The binder covers a mostly helical surface of a DUF2202 domain-containing protein from Cytophagales, where leucines and valines lie among charged and polar side chains, bordered by a tyrosine-bearing loop.

Target sequence: MINTDDELVNIQIWALPVEPLSETEIDALLFMREEEKLARDVYDHLFTIWSLKIFNNISASEQSHTDAVRTLLNKYELEDPAINRPPGVFVNQELQTLYTELIQVGSVSLESALKVGAAIEEIDILDLQRELSSNVDNEDIILVFENLMKGSKNHLKSFVLNLKKQNIAYVPQYLTQEEFEVIINS

Starting minibinder: MSDDEQRAQDARNDEFLQRMINLLRLVFGEDAVAPWYAFAAENDPKTAKERFDAYMRFSTEFAAEQKRLQ

Structure prediction before any mutation:
């Protein structure tokens, strides 16, 4: 279901010019399409196990993220690597392995599931930072990836807050302590 | 593939393995990490695929045991 914010993002994407894609931009789009699916699929799965509302709410947000990247794939006439692939199945083998590990670890306890959520969002932020700094120049791709990163920062804050309610101080595993504190206090 | 491209791919492979080790540390603490390094040393994986496969074998068995002890 597309909401008003999703409609605005789609309008913005189509209003921006179609520019030539570099090899790194194609790779970035294909990778990020599957990474957003990874997040959604993990959160959907953890929701079936733990029934905590945060997993369902953030899964819905990840669906909007995958839809935005799919819009870019359609705009640039690229084949969607996730087409006809069920939840938990990926073309990228590193993401396939990561999914298996995240589910394994996140199924141990509610605490582990919340930590897995925070870790996924750290990974997404770092991967988006790398793509934005080094691999993408097209305005429509930058628009989408910046929106994804903003969303991932908000998701990280939500997971950290939920862990704090469990009396757990989350220690960042991928972001530096400095980067993590900037995000959490923003 | 050029030498620079191979170095970049090796670095990416090592980064993804480190992501896995960090997940193990995140959930189970340092007490899980030392056994992983002992397991890796015994199995002596030579390629990125072998290292990922060894890690997943270790992690699967370790996570299953932790769940059982719940």

The binder has 70 residues, so any higher residue number belongs to the target. Its helix 1 runs from target Glu94 and Arg130 toward Val108 and Lys115, brushing the loop around Tyr174. Its helix 3 lies alongside, facing target Thr97, Thr100, Glu101 and Gln104.

Every structure and outcome here comes from computation, and none from measurement. Each design adds mutations to the incumbent, the best design so far, and is ranked against it.

## Design 1: M20Q

Binder Met20, on helix 1, rests against target Thr97, Leu98 and Glu101. The M20Q variant's predicted affinity sinks far below that of the starting design, which remains the incumbent. Gln20 still reaches Leu98 and Glu101 but leaves Thr97. The two side chains are similar in size, so the likely cost is placing a polar amide where a hydrophobic group was sheltered from water.

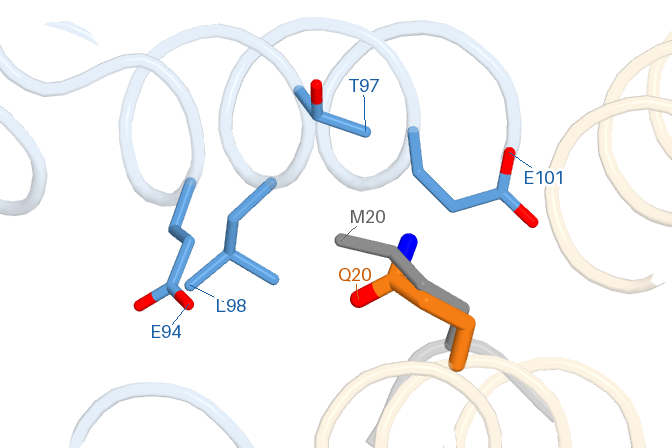
M20Q is shown with the old side chain gray, the new one orange, and target Glu94, Thr97, Leu98 and Glu101 blue. Each close-up shows one of several predicted models, with close polar atoms joined by dashes; only those that persist from model to model count as bonds in the text.

## Design 2: F16I/A63G

Binder Phe16 on helix 1 leans on target Glu94, while Ala63 on helix 3 grazes Gln104 and Val108. The computed effect of F16I/A63G on binding is unfavorable, and the pair is dropped. Ile16 keeps Glu94, Gly63 grazes only Gln104, and binder Met20 loses Leu98. Both side chains shrink, and glycine tends to destabilize helices, so either mutation could be responsible.

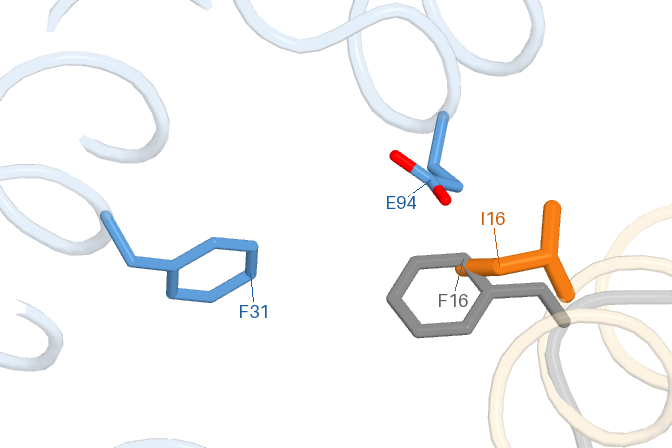
F16I is shown with target Phe31 and Glu94.

## Design 3: P35R

Binder Pro35 sits on helix 2, without a lasting target contact. Modelled binding after P35R is better than the incumbent's, so the mutation is carried forward. Arg35 also makes no stable contact, but helix 1 shifts its interactions: Leu23 gains a backbone hydrogen bond to target Tyr174, Arg25 meets Gln173, and Leu26 meets Ala119. Hydrogen bonds from Leu26 to Lys115 and Tyr55 to Glu101 disappear. The benefit is presumably indirect, perhaps because helix 2 folds more regularly without proline.

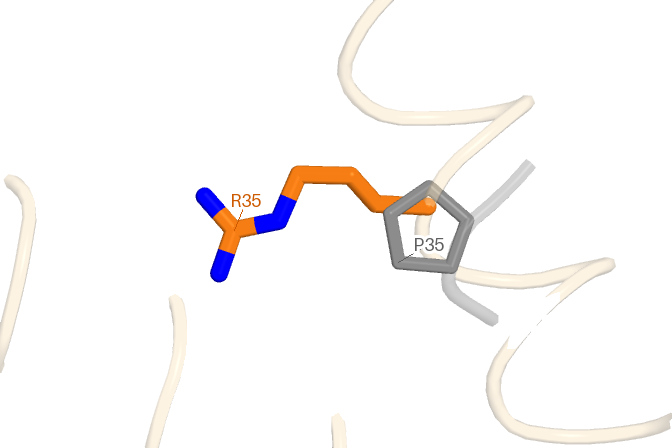
P35R is shown with no target residue near enough to draw.

## Design 4: Q66I/Q70M

Binder Gln66 on helix 3 touches target Val108, and the terminal Gln70 touches Val108 and Ser109. With Q66I/Q70M, the binder is expected to bind far less tightly, and both glutamines stay. Ile66 has no persistent contact, Met70 keeps only Val108, and the recently gained contacts of binder Arg25 and Leu26 vanish. Polar residues may suit this edge better, though the two effects cannot be separated.

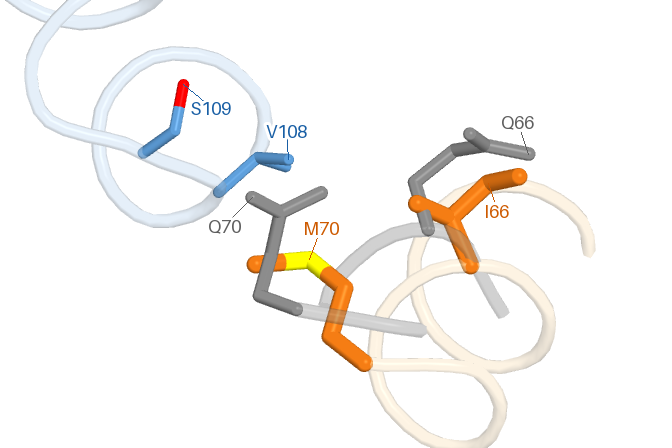
Q66I/Q70M is shown beside target Val108 and Ser109.

## Design 5: R19H/K67N

Binder Arg19 on helix 1 forms a salt bridge with target Asp127, lies against Ile123 and Tyr174, and sits near the like-charged Arg130. Lys67 on helix 3 skims Ser107 and Val108. The R19H/K67N variant's predicted affinity falls below the incumbent's, and it is set aside. His19 preserves the packing and a backbone hydrogen bond to Tyr174 but loses the salt bridge, while Asn67 loses touch with the target. Binder Arg12 also gives up its salt bridge to Glu94. Lost charge pairing is a plausible cause, although K67N may contribute.

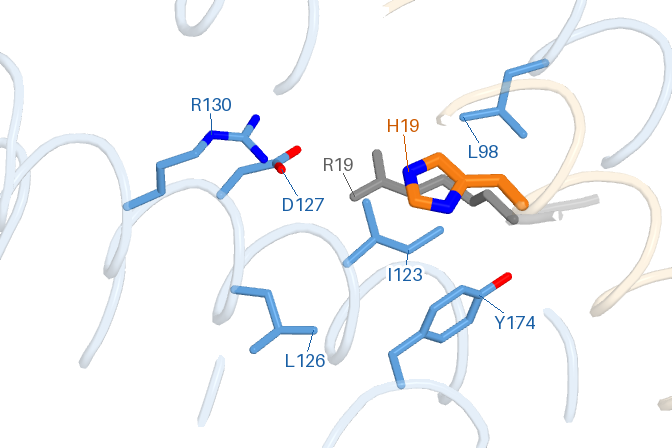
R19H is shown among target Ile123, Asp127, Arg130 and Tyr174.

## Design 6: N22F/Y55N

Binder Asn22 on helix 1 lies against target Gln173 and Tyr174, while Tyr55 on helix 3 just reaches Glu101. The predicted effect of N22F/Y55N is strongly unfavorable, and neither mutation is kept. The variant cannot be placed reliably on the target, so its contacts offer no explanation.

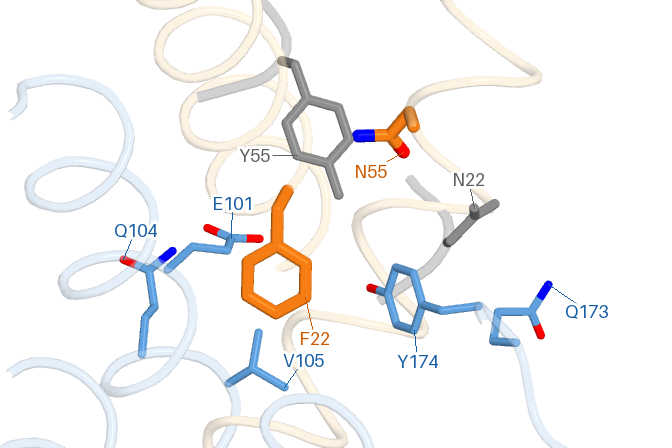
N22F/Y55N is laid onto the earlier design's pose, with target Glu101, Gln104, Val105, Gln173 and Tyr174.

## Design 7: F52V/A63V

On binder helix 3, Phe52 contacts target Thr97 and Ala63 contacts Gln104. Computed binding after F52V/A63V is better than the incumbent's, and both mutations are retained. Val52 only grazes Thr97, while Val63 spans Gln104 and Val105. Binder Leu23 also reaches Val105, Tyr55 regains its hydrogen bond to Glu101, and Lys67 forms one with Ser107, though Leu26 leaves Ala119. Fuller coverage of hydrophobic Val105 may explain the gain, but neither mutation can be credited alone.

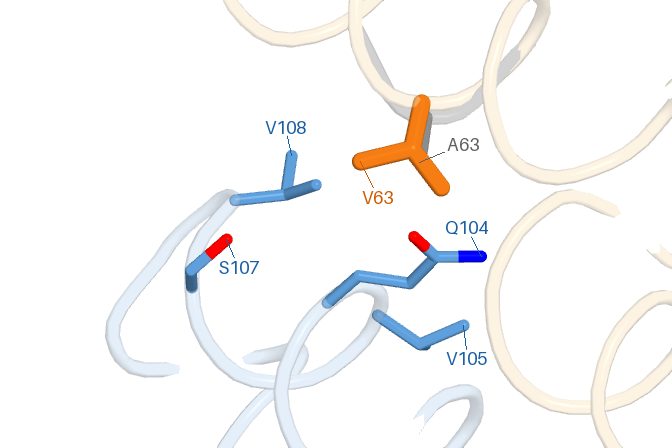
A63V is shown with target Gln104, Val105, Ser107 and Val108.

## Design 8: F16L/L26W

On binder helix 1, Phe16 now covers target Glu94, Thr97 and Leu98, and Leu26 nestles among Lys115, Tyr170 and Gln173. With F16L/L26W, the binder is expected to bind more tightly, and this design becomes the incumbent. Both positions keep their partners. Trp26 adds Ile168 and a backbone hydrogen bond to Lys115, while binder Leu23 loses Leu102. The broad indole may cover the loop better, or leucine may fit position 16 more comfortably.

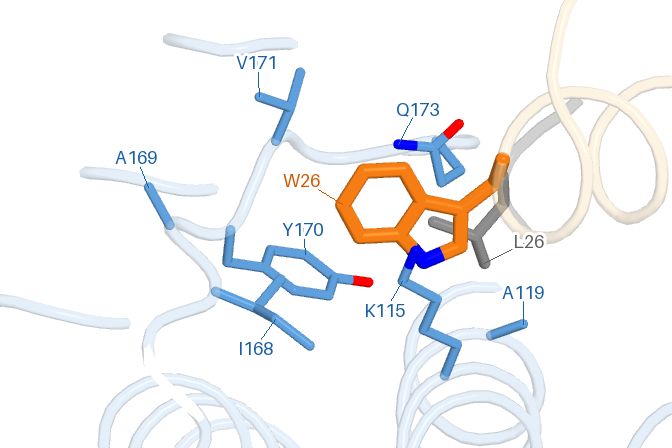
L26W is shown with target Lys115, Ile168, Tyr170 and Gln173.

## Design 9: E15D/S59Y

Binder Glu15 on helix 1 makes a salt bridge with target Arg130, and Ser59 on helix 3 hydrogen-bonds to Glu101. The E15D/S59Y variant's modelled affinity drops far below the incumbent's, so it is discarded. The shorter Asp15 loses the bridge. Tyr59 presses against Glu101, Gln104 and Val105 and hydrogen-bonds to the target backbone, while binder Thr60 loses its bond to Gln104. Crowding by the ring, the lost bridge, or both may outweigh the added contacts.

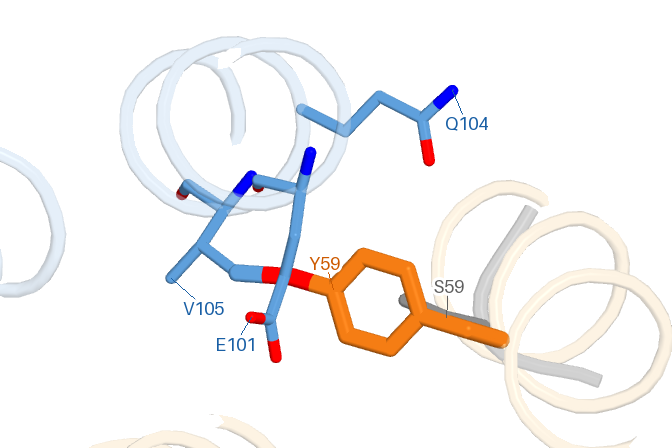
S59Y is shown against target Glu101, Gln104 and Val105.

## Design 10: K67V

Binder Lys67, near the end of helix 3, now rests on target Val108. The predicted effect of K67V is essentially null, and lysine stays. Val67 touches the same residue, suggesting that this contact needs some hydrocarbon surface but no positive charge.

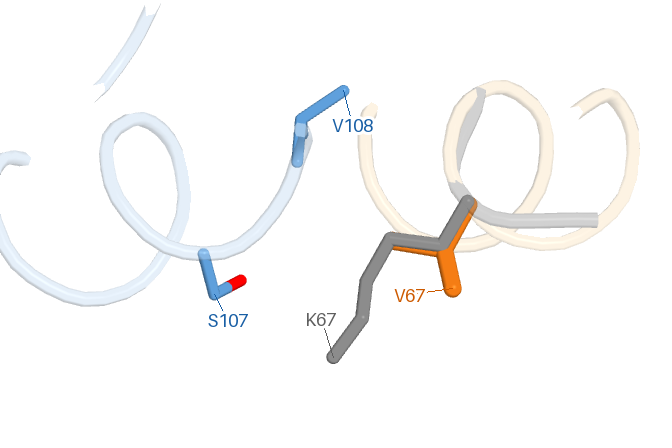
K67V is shown beside target Ser107 and Val108.

## Design 11: Q9R/N22D

On binder helix 1, Gln9 brushes target Glu94 and Asn22 lies against Tyr174. Modelled binding after Q9R/N22D is on par with that of the incumbent, which stands. Arg9 and Asp22 keep those contacts, though binder Leu23 loses its backbone hydrogen bond to Tyr174. Neither new charge forms a salt bridge with the target, which may be why little changes.

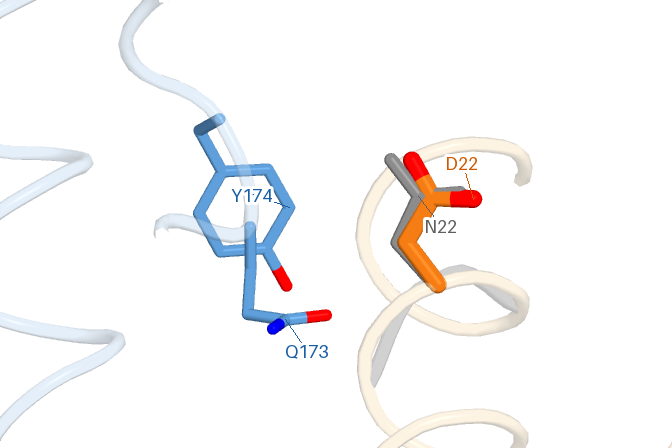
N22D is shown with target Gln173 and Tyr174.

## Design 12: E15D/N22Q

On helix 1, binder Glu15 pairs with target Arg130, and Asn22 touches Tyr174. With E15D/N22Q, the binder is expected to bind about as tightly, leaving the incumbent in place. Asp15 again loses the bridge. Gln22 keeps Tyr174 and hydrogen-bonds to Gln173, and binder Trp26 gains Ala118 and Leu163. Either the bridge is dispensable or these gains offset it, which makes S59Y the likelier problem in design 9.

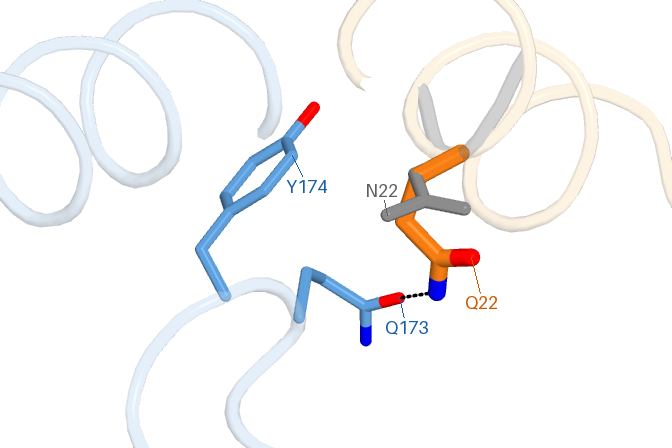
N22Q is shown with target Gln173 and Tyr174.

## Design 13: Q66F

Binder Gln66 on helix 3 now only skims target Val108. The Q66F variant's predicted affinity stays roughly level with the incumbent's, and glutamine remains. Phe66 settles onto Val108 and binder Tyr55 onto Glu101, but Val63 leaves Gln104 and Leu23 loses its bond to Tyr174. The gains and losses may cancel.

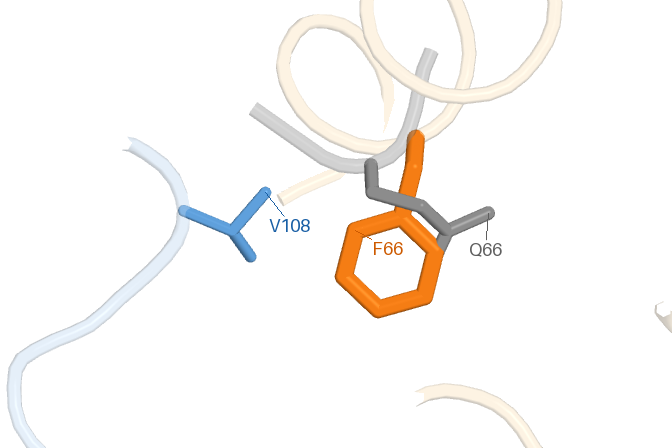
Q66F is shown beside target Val108.

## Design 14: W26L/A54L

Binder Trp26 contacts target Lys115, Ile168, Tyr170 and Gln173, whereas Ala54 on helix 3 has no regular target partner. The computed effect of W26L/A54L is about neutral, so neither mutation is adopted. Leu26 loses only Ile168, and Leu54 stays off the interface. Binder Leu23 regains Leu102 and Val63 reaches Val108, while Tyr55 loses its hydrogen bond. Tryptophan's extra reach appears optional, unless A54L compensates.

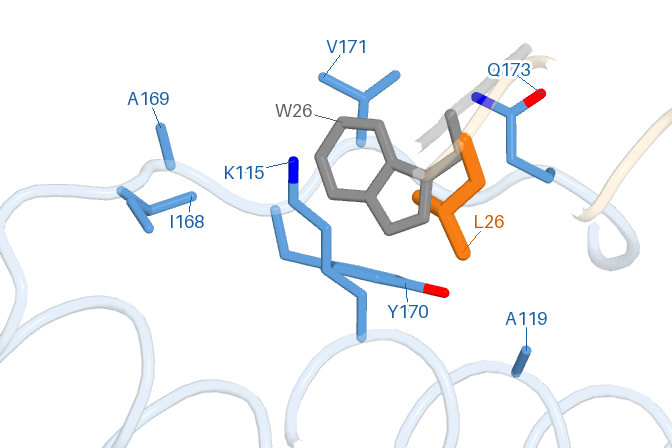
W26L is shown with target Lys115, Ile168, Tyr170 and Gln173.

## Design 15: M20L/W26L

Binder Met20 lies on target Thr97 and Glu101, and Trp26 sits against Lys115 and the loop. Predicted binding after M20L/W26L is comparable to that of the incumbent, which is kept. Leu20 retains only Glu101, Leu26 gives up Ile168 and the bond to Lys115, and binder Leu23 trades Val116 for Leu102. Leu20 loses Thr97 just as Gln20 does, so polarity seems the better explanation for design 1.

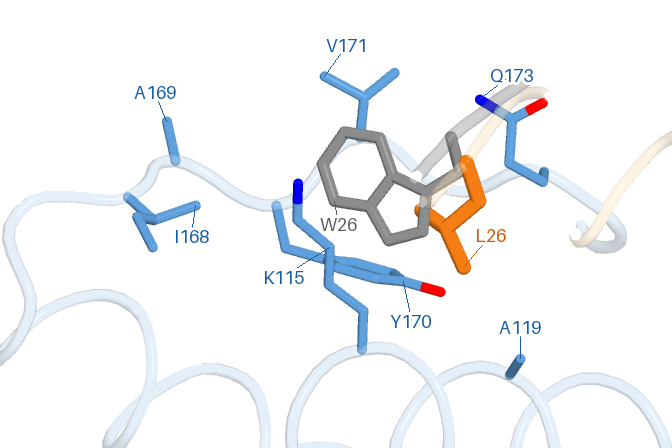
W26L is shown near target Lys115, Ala119, Ile168, Tyr170 and Gln173.

## Design 16: L23I/T60K

Binder Leu23 on helix 1 touches target Val105 and Val116 and has a backbone hydrogen bond to Tyr174. Thr60 on helix 3 hydrogen-bonds to Gln104. With L23I/T60K, the binder is expected to bind about as tightly, and the incumbent holds. Ile23 keeps only Val105, and Lys60 merely grazes Gln104. A new hydrogen bond from binder Trp26 to the Lys115 backbone and closer packing of Tyr55 against Glu101 may compensate.

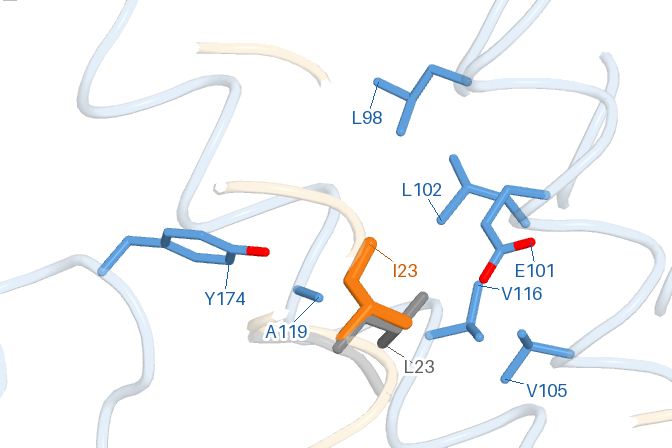
L23I is shown among target Leu102, Val105, Val116 and Tyr174.

## What the predictions favor

The best overall is design 8, which carries F16L/L26W/P35R/F52V/A63V. It ranks far above the start in predicted binding, and its interface is modelled with confidence.

Final sequence: MSDDEQRAQDARNDELLQRMINLLRWVFGEDAVARWYAFAAENDPKTAKERVDAYMRFSTEFVAEQKRLQ

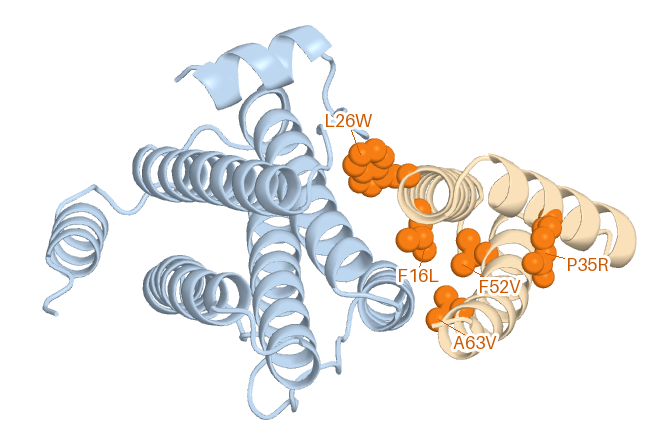
The final complex is shown with the target pale blue, the binder pale orange, and side chains that differ from the start as orange spheres.

The predictions favor a hydrophobic face on binder helix 1. Leu16 and Met20 cover the region around target Thr97, while Leu23, Val27 and Phe28 gather around Val105. Position 26 accepts tryptophan or leucine against Lys115 and the loop. At the margin, Arg12, Glu15 and Arg19 pair with target Glu94, Arg130 and Asp127 respectively, and the case for keeping Arg19 is stronger than for Glu15.

On helix 3, the favored arrangement places Tyr55, Met56 and a small polar Ser59 around target Glu101, with Thr60 at Gln104 and a compact hydrophobic Val63 against Val105. Away from the interface, arginine is preferred to proline at binder position 35. Position 22 tolerates aspartate or glutamine, 66 tolerates phenylalanine, and 67 tolerates valine.

The clearest thing to avoid is a polar residue such as glutamine at binder position 20. With less certainty, because each comes paired with another mutation, the predictions also disfavor a bulky ring at 59, glycine at 63 and histidine at 19. N22F/Y55N and Q66I/Q70M are best avoided as pairs, since both sharply reduce predicted binding.